The starting design was an antibody Fv directed at the NAD(+)-dependent DNA ligase LigA from Bacteroidota, in a sequence that may represent only one domain of the protein.

Target: MNKEELNRALVALIEKKQALHELSYDDARYDDVEEELHDLEDDFNDEYGPFLEEALEKVHNDLNSDTDVLLPTAYLPSSTGGKPSPKEGVWVDSEKYPGKEARITLVPNPTRIVLTVGKSVQQDLWTA

Starting design: VH: EVQLVESGGGLIQPGGSLRLSCAASGFRLRVLQDSWVRQAPGKGLEWVSVIAPTRSKNYADSVKGRFTISRDNSKNTLYLQMSSLRAEDTAVYYCARLLESLKEYWGQGTMVTVSS VL: DIQMTQSPFTLSASVGDRVTITCRASQSIDDDVNWYQQKPGKAPKLLIYASDTLQSGVPSRFSGSESGTDFTLTISSLQPEDFATYYCQQDFSPPGTFGQGTKVEIK

Backbone model:
């Protein structure tokens, strides 16, 4: 596993996703950018899926979650940097934070899985 | 264009059961969560239930044990199975969808009336 | 459950007025407050999330702020299309509780 290549691929995915989010559905470019994003997602999941799914399975298990583990690309943030939105990330159940929306995001620089619970909790649960 | 369309509302007697559907179309971004929110006639908004793509879910205390939220991803449809209905469940029921872009979309609502 | 106490319940205002609506949380909820606008016979529309961030397409006359457990929606210069009912909602912890609503009416 080449960590630098993984991180660059993750950054490229997030940047394409940002580009798509900036377009309206009736923009002439929307379908082309969406197709490019889906191709990048497919390639990412094919290349890095087995490695990242194992990491995500471990994180879900550590949080004692009975919920489904998704494909790695489902955990992408809305940007490569800046402050996370309170709703960013995939909501999972957590015994550590009962009654709260614990959220999991796959972030770059370096490639890692981050737990977020509101503004007060932000914790790296796994680093590539 | 993006659309959420609720259906399945109607008149039902207390103790009855009803299944609401929310058909989604035109969405191209990942869903962060789907919700049901209700509004009794002339009253404010009341959160009912939420479901994540992981199928994590929560309910308002007033409906716990009686309502079940679910998703059918192959049909792009959100459901609310309601049982043991009471007069206080009378409301317009909305579905809402939060996308990964942090945009939130709502359907038009479907009316549920629980009355003898 | 986290209670969201909204005030006032009804507000009469004229076009051009500065309008302020307040919501108080029963406990600390960070900045996890949404503001919604609802017109008669329509679904709610999200205006502001994370207490002060405008949703895409919302006019800049809308703003949000927080101080401790007090959250405020401000309309700097009321327009005819702004006569509606406004709701705050916390989304810090399920259940995602709404305030009771504030109806903004023509004076």
């Amino acid at each position: 596993m080449n960590k630098e290549e993984l991180n660059r691929a993750l950054v490229a995915l997030i940047e394409k996703k940002q580009a798509l989010h900036e377009l309206s559905y009736d923009d002439a470019r929307y379908d082309d950018v969406e197709e490019e994003l889906h191709d990048l997602e497919d390639d990412f999941n094919d290349e890095y899926g087995p490695f990242l799914e194992e990491a995500l399975e471990k994180v879900h298990n550590d949080l004692n979650s009975d919920t489904d583990v998704l494909l790695p690309t489902a955990y992408l943030p809305s940007s490569t940097g800046g402050k996370p939105s309170p709703k960013e990330g995939v909501w999972v159940d957590s015994e550590k934070y009962p009654g709260k929306e614990a959220r999991i995001t796959l972030v770059p620089n370096p490639t890692r899985i981050v737990l977020t619970v509101g503004k007060s909790v932000q914790q790296d649960l796994w680093t590539a | 264009e993006v659309q959420l369309v609720e259906s399945g509302g109607g008149l039902i007697q207390p103790g009855g059961s009803l299944r609401l559907s929310c058909a989604a179309s035109g969405f191209r971004l990942r869903v962060l969560q789907d919700s049901w929110v209700r509004q009794a006639p002339g009253k404010g908004l009341e959160w009912v239930s939420v479901i994540a793509p992981t199928r994590s879910k929560n309910y308002a205390d007033s409906v716990k044990g009686r309502f079940t939220i679910s998703r059918d991803n192959s049909k792009n449809t959100l459901y609310l199975q309601m049982s043991s209905l009471r007069a206080e469940d009378t409301a317009v029921y909305y579905c809402a969808r939060l996308l990964e872009s942090l945009k939130e979309y709502w359907g038009q609502g479907t009316m549920v009336t629980v009355s003898s | 459950d986290i209670q969201m106490t909204q005030s006032p319940f009804t507000l009469s205002a004229s076009v051009g007025d500065r309008v302020t609506i307040t919501c108080r949380a029963s406990q600390s909820i960070d900045d996890d407050v949404n503001w919604y606008q609802q017109k008669p016979g329509k679904a709610p529309k999200l205006l502001i999330y994370a207490s002060d961030t405008l949703q895409s397409g919302v006019p800049s006359r809308f703003s949000g702020s927080e101080s401790g457990t007090d959250f405020t929606l401000t309309i700097s210069s009321l327009q005819p299309e702004d006569f509606a009912t406004y709701y705050c909602q916390q989304d810090f912890s399920p259940p995602g509780t709404f305030g009771q609503g504030t109806k903004v009416e023509i004076k």

Every complex described here was modeled, and every binding outcome is a prediction drawn from those models, with nothing measured. Numbering runs sequentially along each chain and follows no antibody scheme. Binder residues are marked VH or VL, and unmarked residues belong to the target.

The Fv lay across both helices and loops. CDR-H1 faced the acidic helical residues D31, E34 and E41, while CDR-H2 settled against W91 and the loop around D68. CDR-H3 reached K17 and H21 on one side and K87 on the other. VL met the loops bearing P86, K87, K100 and K119.

The first round introduced VH T54N in CDR-H2, and the design ranked far worse. The threonine had packed against L70, shared a backbone hydrogen bond with D68 and hydrogen-bonded to the backbone of W91. With asparagine, the model found no reliable placement for the Fv, so there were no new contacts to explain the drop. The starting design was kept.

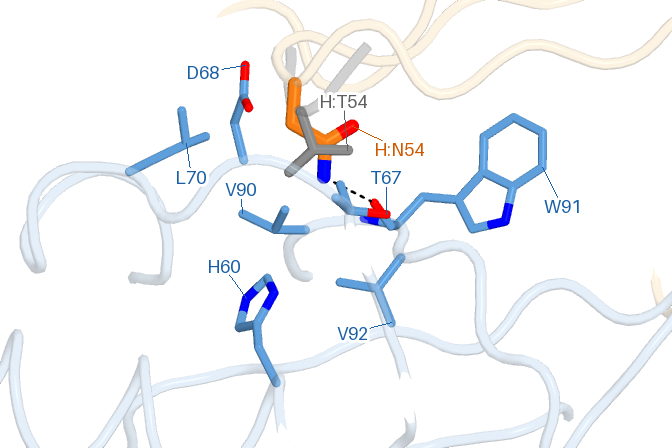
VH T54N near D68, L70 and W91, with the old side chain in gray, the new one in orange and target residues in blue. The close-ups each come from a single predicted structure, whose polar contacts are dashed; a bond that most other predictions lack is treated as absent in the text.

VH L102R, in CDR-H3, was strongly disfavored by the calculation. Leucine had rested against K87, whose long hydrocarbon stem offers a nonpolar surface. The arginine variant gave no dependable complex, possibly because it brought a positive charge up to the lysine.

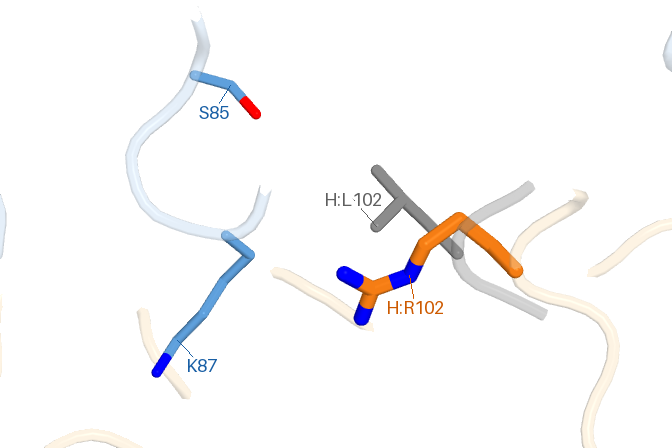
VH L102R with target residues S85 and K87.

Next came VH E100L, in the same loop, which ranked far below the starting design. The glutamate had lain against K17 and H21 and formed a salt bridge with K17. Leucine can pack but cannot pair with a charge, a plausible reason why the binding arrangement became uncertain.

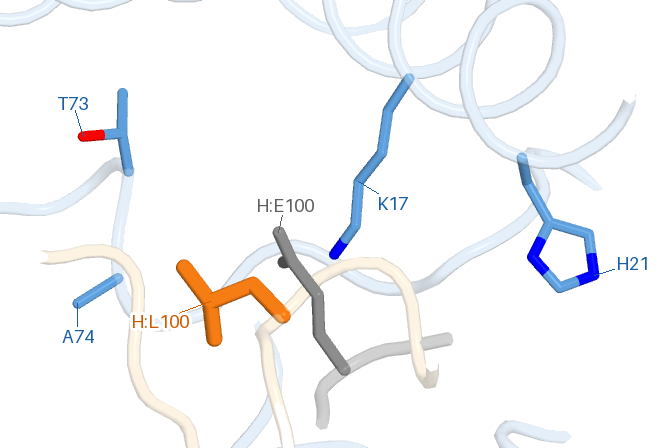
VH E100L beside K17 and H21.

With VH R28K in CDR-H1, the design ranked worse. Arginine had packed on Y25 and Y30, made a backbone hydrogen bond to Y25 and formed salt bridges with D31 and E34. Lysine preserved the salt bridges and packed on Y30 and E34, but lost touch with Y25. Positive charge alone thus seemed insufficient, perhaps because the flat guanidinium group of arginine fits better among aromatic rings.

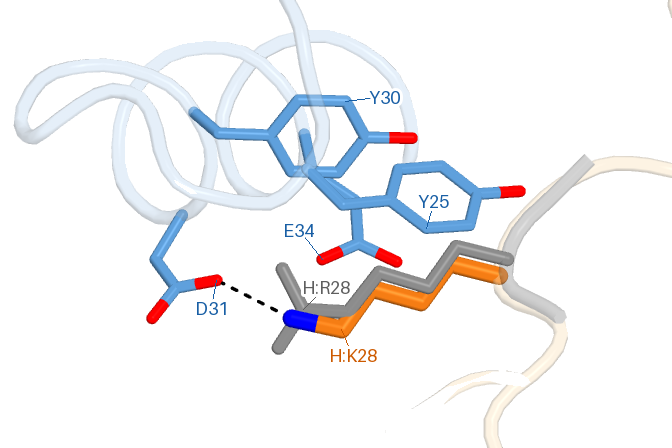
VH R28K among Y25, Y30, D31 and E34.

The neighboring mutation VH L29M left the ranking essentially unchanged. Leucine had touched L20 and H21, whereas methionine touched H21 and Y25. One hydrophobic contact appeared to stand in for another, and the leucine was retained.

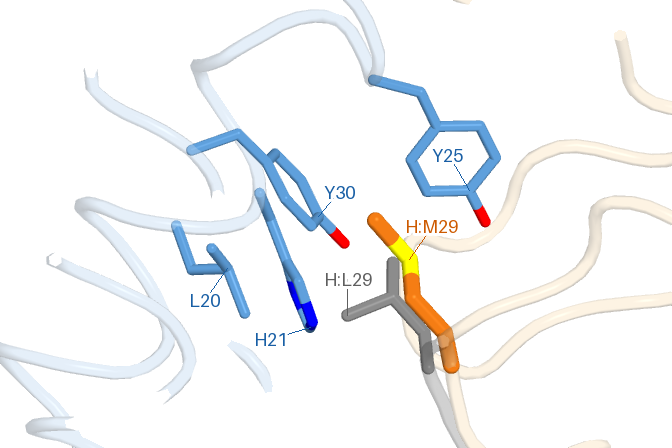
VH L29M near L20, H21 and Y25.

The calculation favored VH S56F, in CDR-H2. Serine had packed on W91 and hydrogen-bonded to the side chain and backbone of D93. Phenylalanine gave up those bonds and packed against both residues. Around it, VH A52 and VH N58 lost contact with W91 while VH Q33 gained it, VH T54 packed on D68, and VH R30 hydrogen-bonded to the backbone of T73. Covering the tryptophan with a broad nonpolar ring probably outweighed the lost hydrogen bonds, for which water can compete. This became the best design so far.

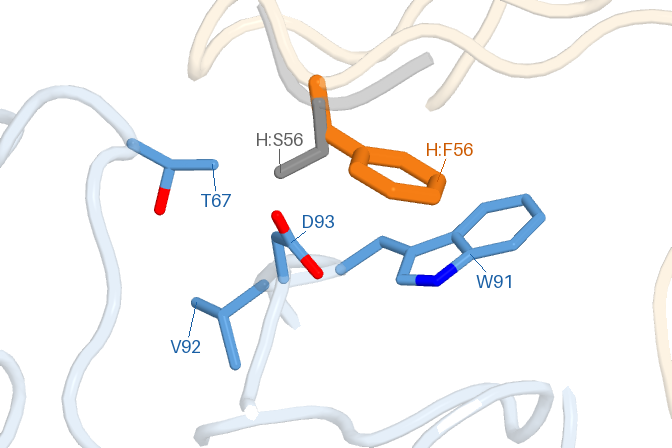
VH S56F alongside W91, V92 and D93.

On that background, VH R28Q ranked worse. Glutamine still lay against Y30 and E34, but the salt bridges to D31 and E34 disappeared, as did the packing on Y25. Together with the lysine result, this suggested that the site suited arginine's combination of shape and charge.

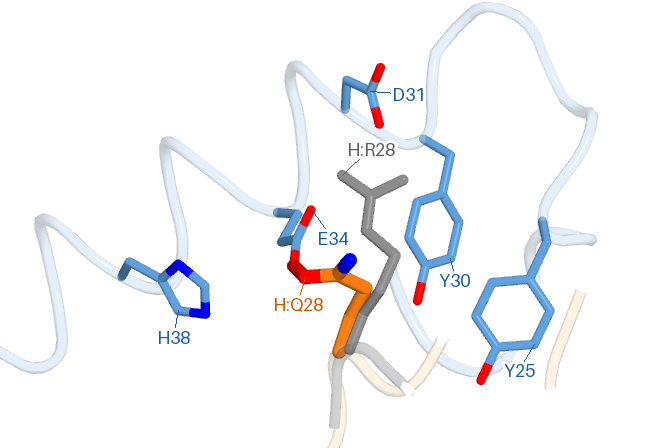
VH R28Q with Y25, Y30, D31 and E34.

VH E100P was heavily disfavored. Proline removed the carboxylate that had paired with K17, and no trustworthy model of the complex emerged. Its ring may also have constrained CDR-H3, but leucine had fared similarly, so the missing charge was the simplest common explanation.

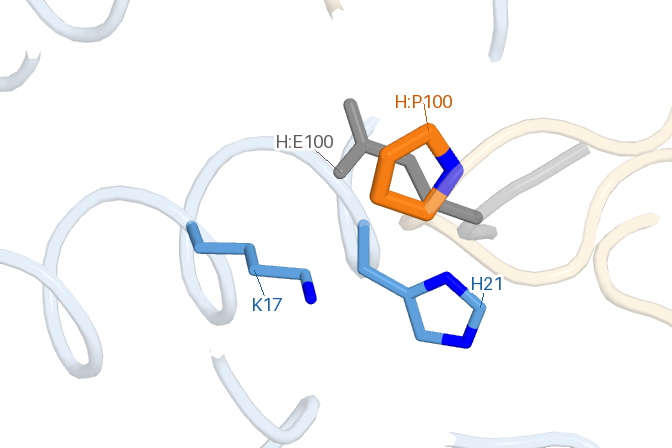
VH E100P next to K17 and H21.

A round with VH L102F ranked below the best design so far. Phenylalanine packed on K87 and E88, just as leucine did in this background, but the framework residue VL Y49 lost its contact with K87. The larger ring may have disturbed the fit around that lysine. Both replacements tried here were bigger than leucine, and neither matched it.

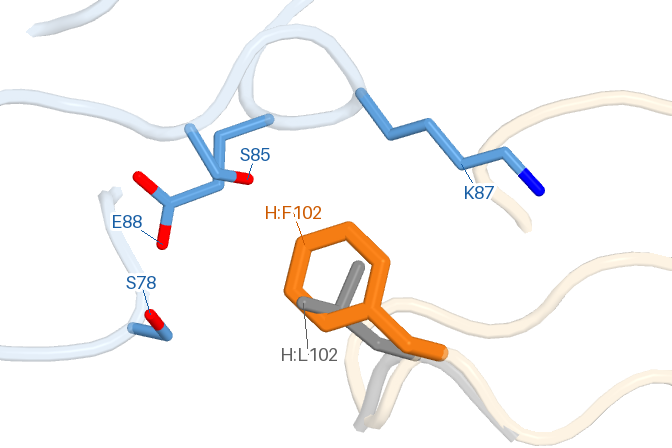
VH L102F near K87 and E88.

VH R30S, in CDR-H1, was disfavored. Arginine had formed a salt bridge with E41, hydrogen-bonded to the backbone of T73 and packed on T73 and A74. Serine, short and neutral, made no lasting contact with the target, which likely accounted for the decline.

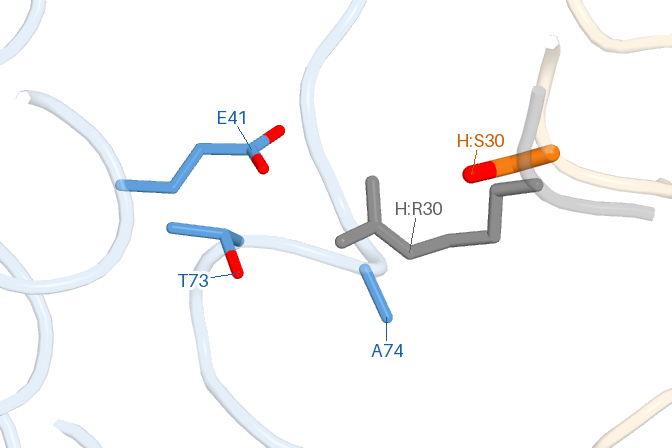
VH R30S with E41, T73 and A74.

The ranking fell with VH R55F in CDR-H2. The arginine's salt bridge to D68 vanished, and phenylalanine found no stable partner. The adjacent VH T54 also lost its backbone hydrogen bond and packing with D68, suggesting that the charge pair had helped hold the two loops together.

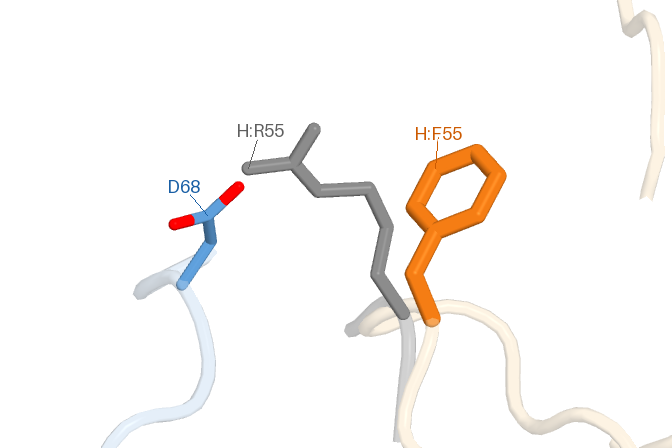
VH R55F and target residue D68.

VL S93F, in CDR-L3, ranked better. Serine's hydrogen bond to the backbone of G99 gave way to packing of the phenylalanine on K100. Elsewhere, VL D30 gained packing on S120 and a hydrogen bond to its backbone, although VL D32 came close to the like-charged E101 and VH R28 stopped packing on E34. The ring against the lysine and the closer fit of CDR-L1 apparently outweighed those costs. The mutation joined VH S56F in the best design so far.

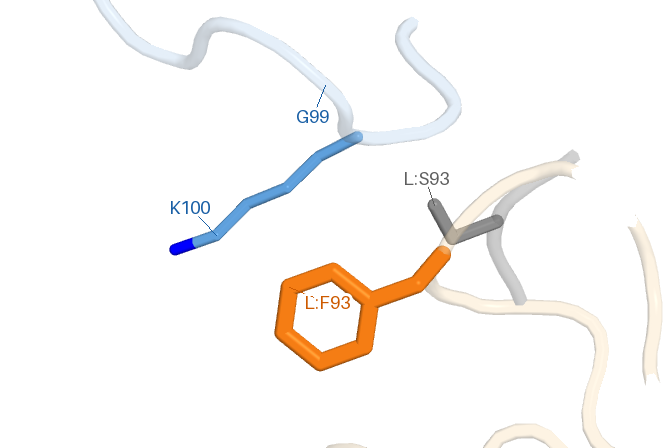
VL S93F beside G99 and K100.

The calculation strongly disfavored VH T54W. In this background, threonine packed on T67, D68 and L70 and kept its backbone hydrogen bond with D68. Tryptophan touched L70 and V90 but lost T67 and D68. VH Q33 also parted from W91, and VH V2 and VH R28 lost contacts with Y25. Such widespread changes suggested that the indole was too bulky and had shifted VH on the target.

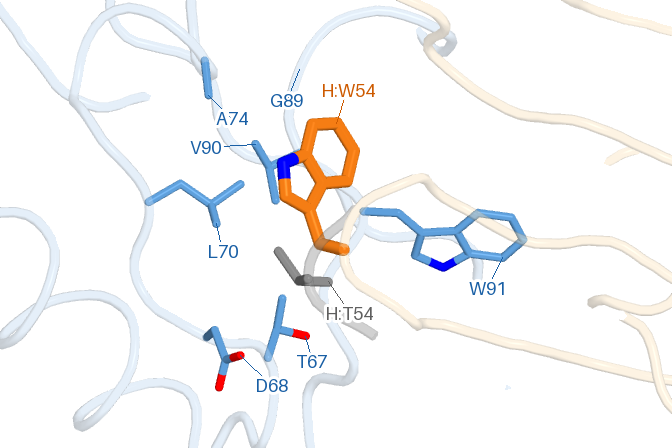
VH T54W among T67, D68, L70 and V90.

VH T54N was then tried on the design carrying both phenylalanines, and it ranked better. Asparagine kept the threonine's packing on T67, D68 and L70 and the backbone hydrogen bond with D68. It added packing on V90 and a hydrogen bond to the backbone of W91, as a small amide is well suited to do, and it was carried forward. Yet the same mutation had ranked far worse in the starting design. The phenylalanines may have steadied the complex enough for asparagine to fit, but the contacts did not establish this, and no variant showed which of them mattered.

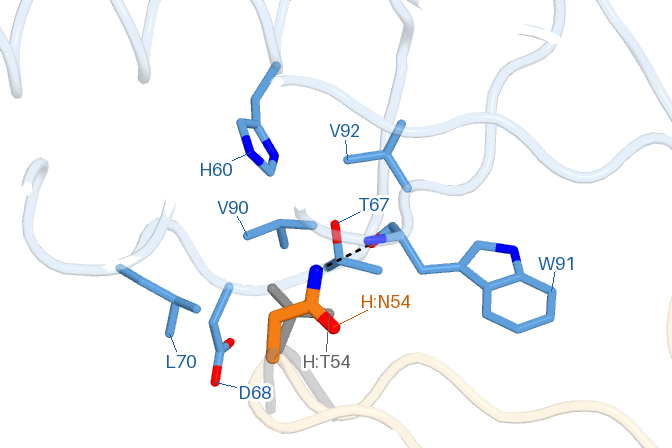
VH T54N with T67, D68, L70, V90 and W91.

The best design overall combined VH T54N, VH S56F and VL S93F. It ranked far better than the start, and its interface was predicted with confidence.

Final design: VH: EVQLVESGGGLIQPGGSLRLSCAASGFRLRVLQDSWVRQAPGKGLEWVSVIAPNRFKNYADSVKGRFTISRDNSKNTLYLQMSSLRAEDTAVYYCARLLESLKEYWGQGTMVTVSS VL: DIQMTQSPFTLSASVGDRVTITCRASQSIDDDVNWYQQKPGKAPKLLIYASDTLQSGVPSRFSGSESGTDFTLTISSLQPEDFATYYCQQDFFPPGTFGQGTKVEIK

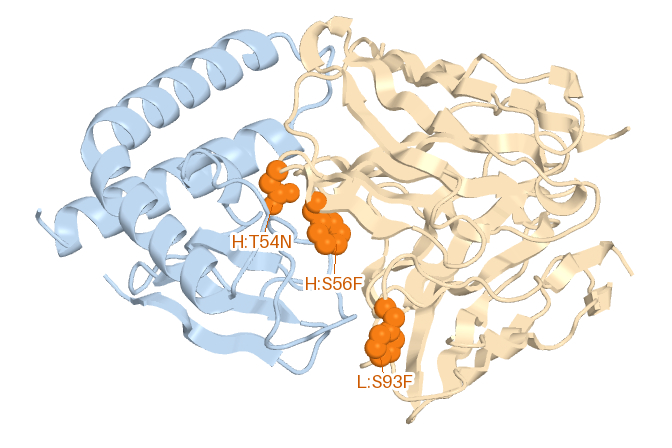
The whole final complex, with the target in pale blue, the binder in pale orange and side chains that differ from the start as orange spheres.

Against this target, the predictions favored a set of charged anchors: arginine at VH 28 for D31, E34 and the nearby tyrosines, arginine at VH 30 for E41, arginine at VH 55 for D68, and glutamate at VH 100 for K17. They favored phenylalanine in place of serine at VH 56, against W91, and at VL 93, against K100. VH 102 did best with leucine beside K87, while VH 29 accepted leucine or methionine. VH 54 called for a small polar side chain, with asparagine preferred only once both phenylalanines were present. The calculations argued against neutralizing any of the anchors, substituting lysine at VH 28, adding bulk or positive charge at VH 102, and crowding VH 54 with a large ring.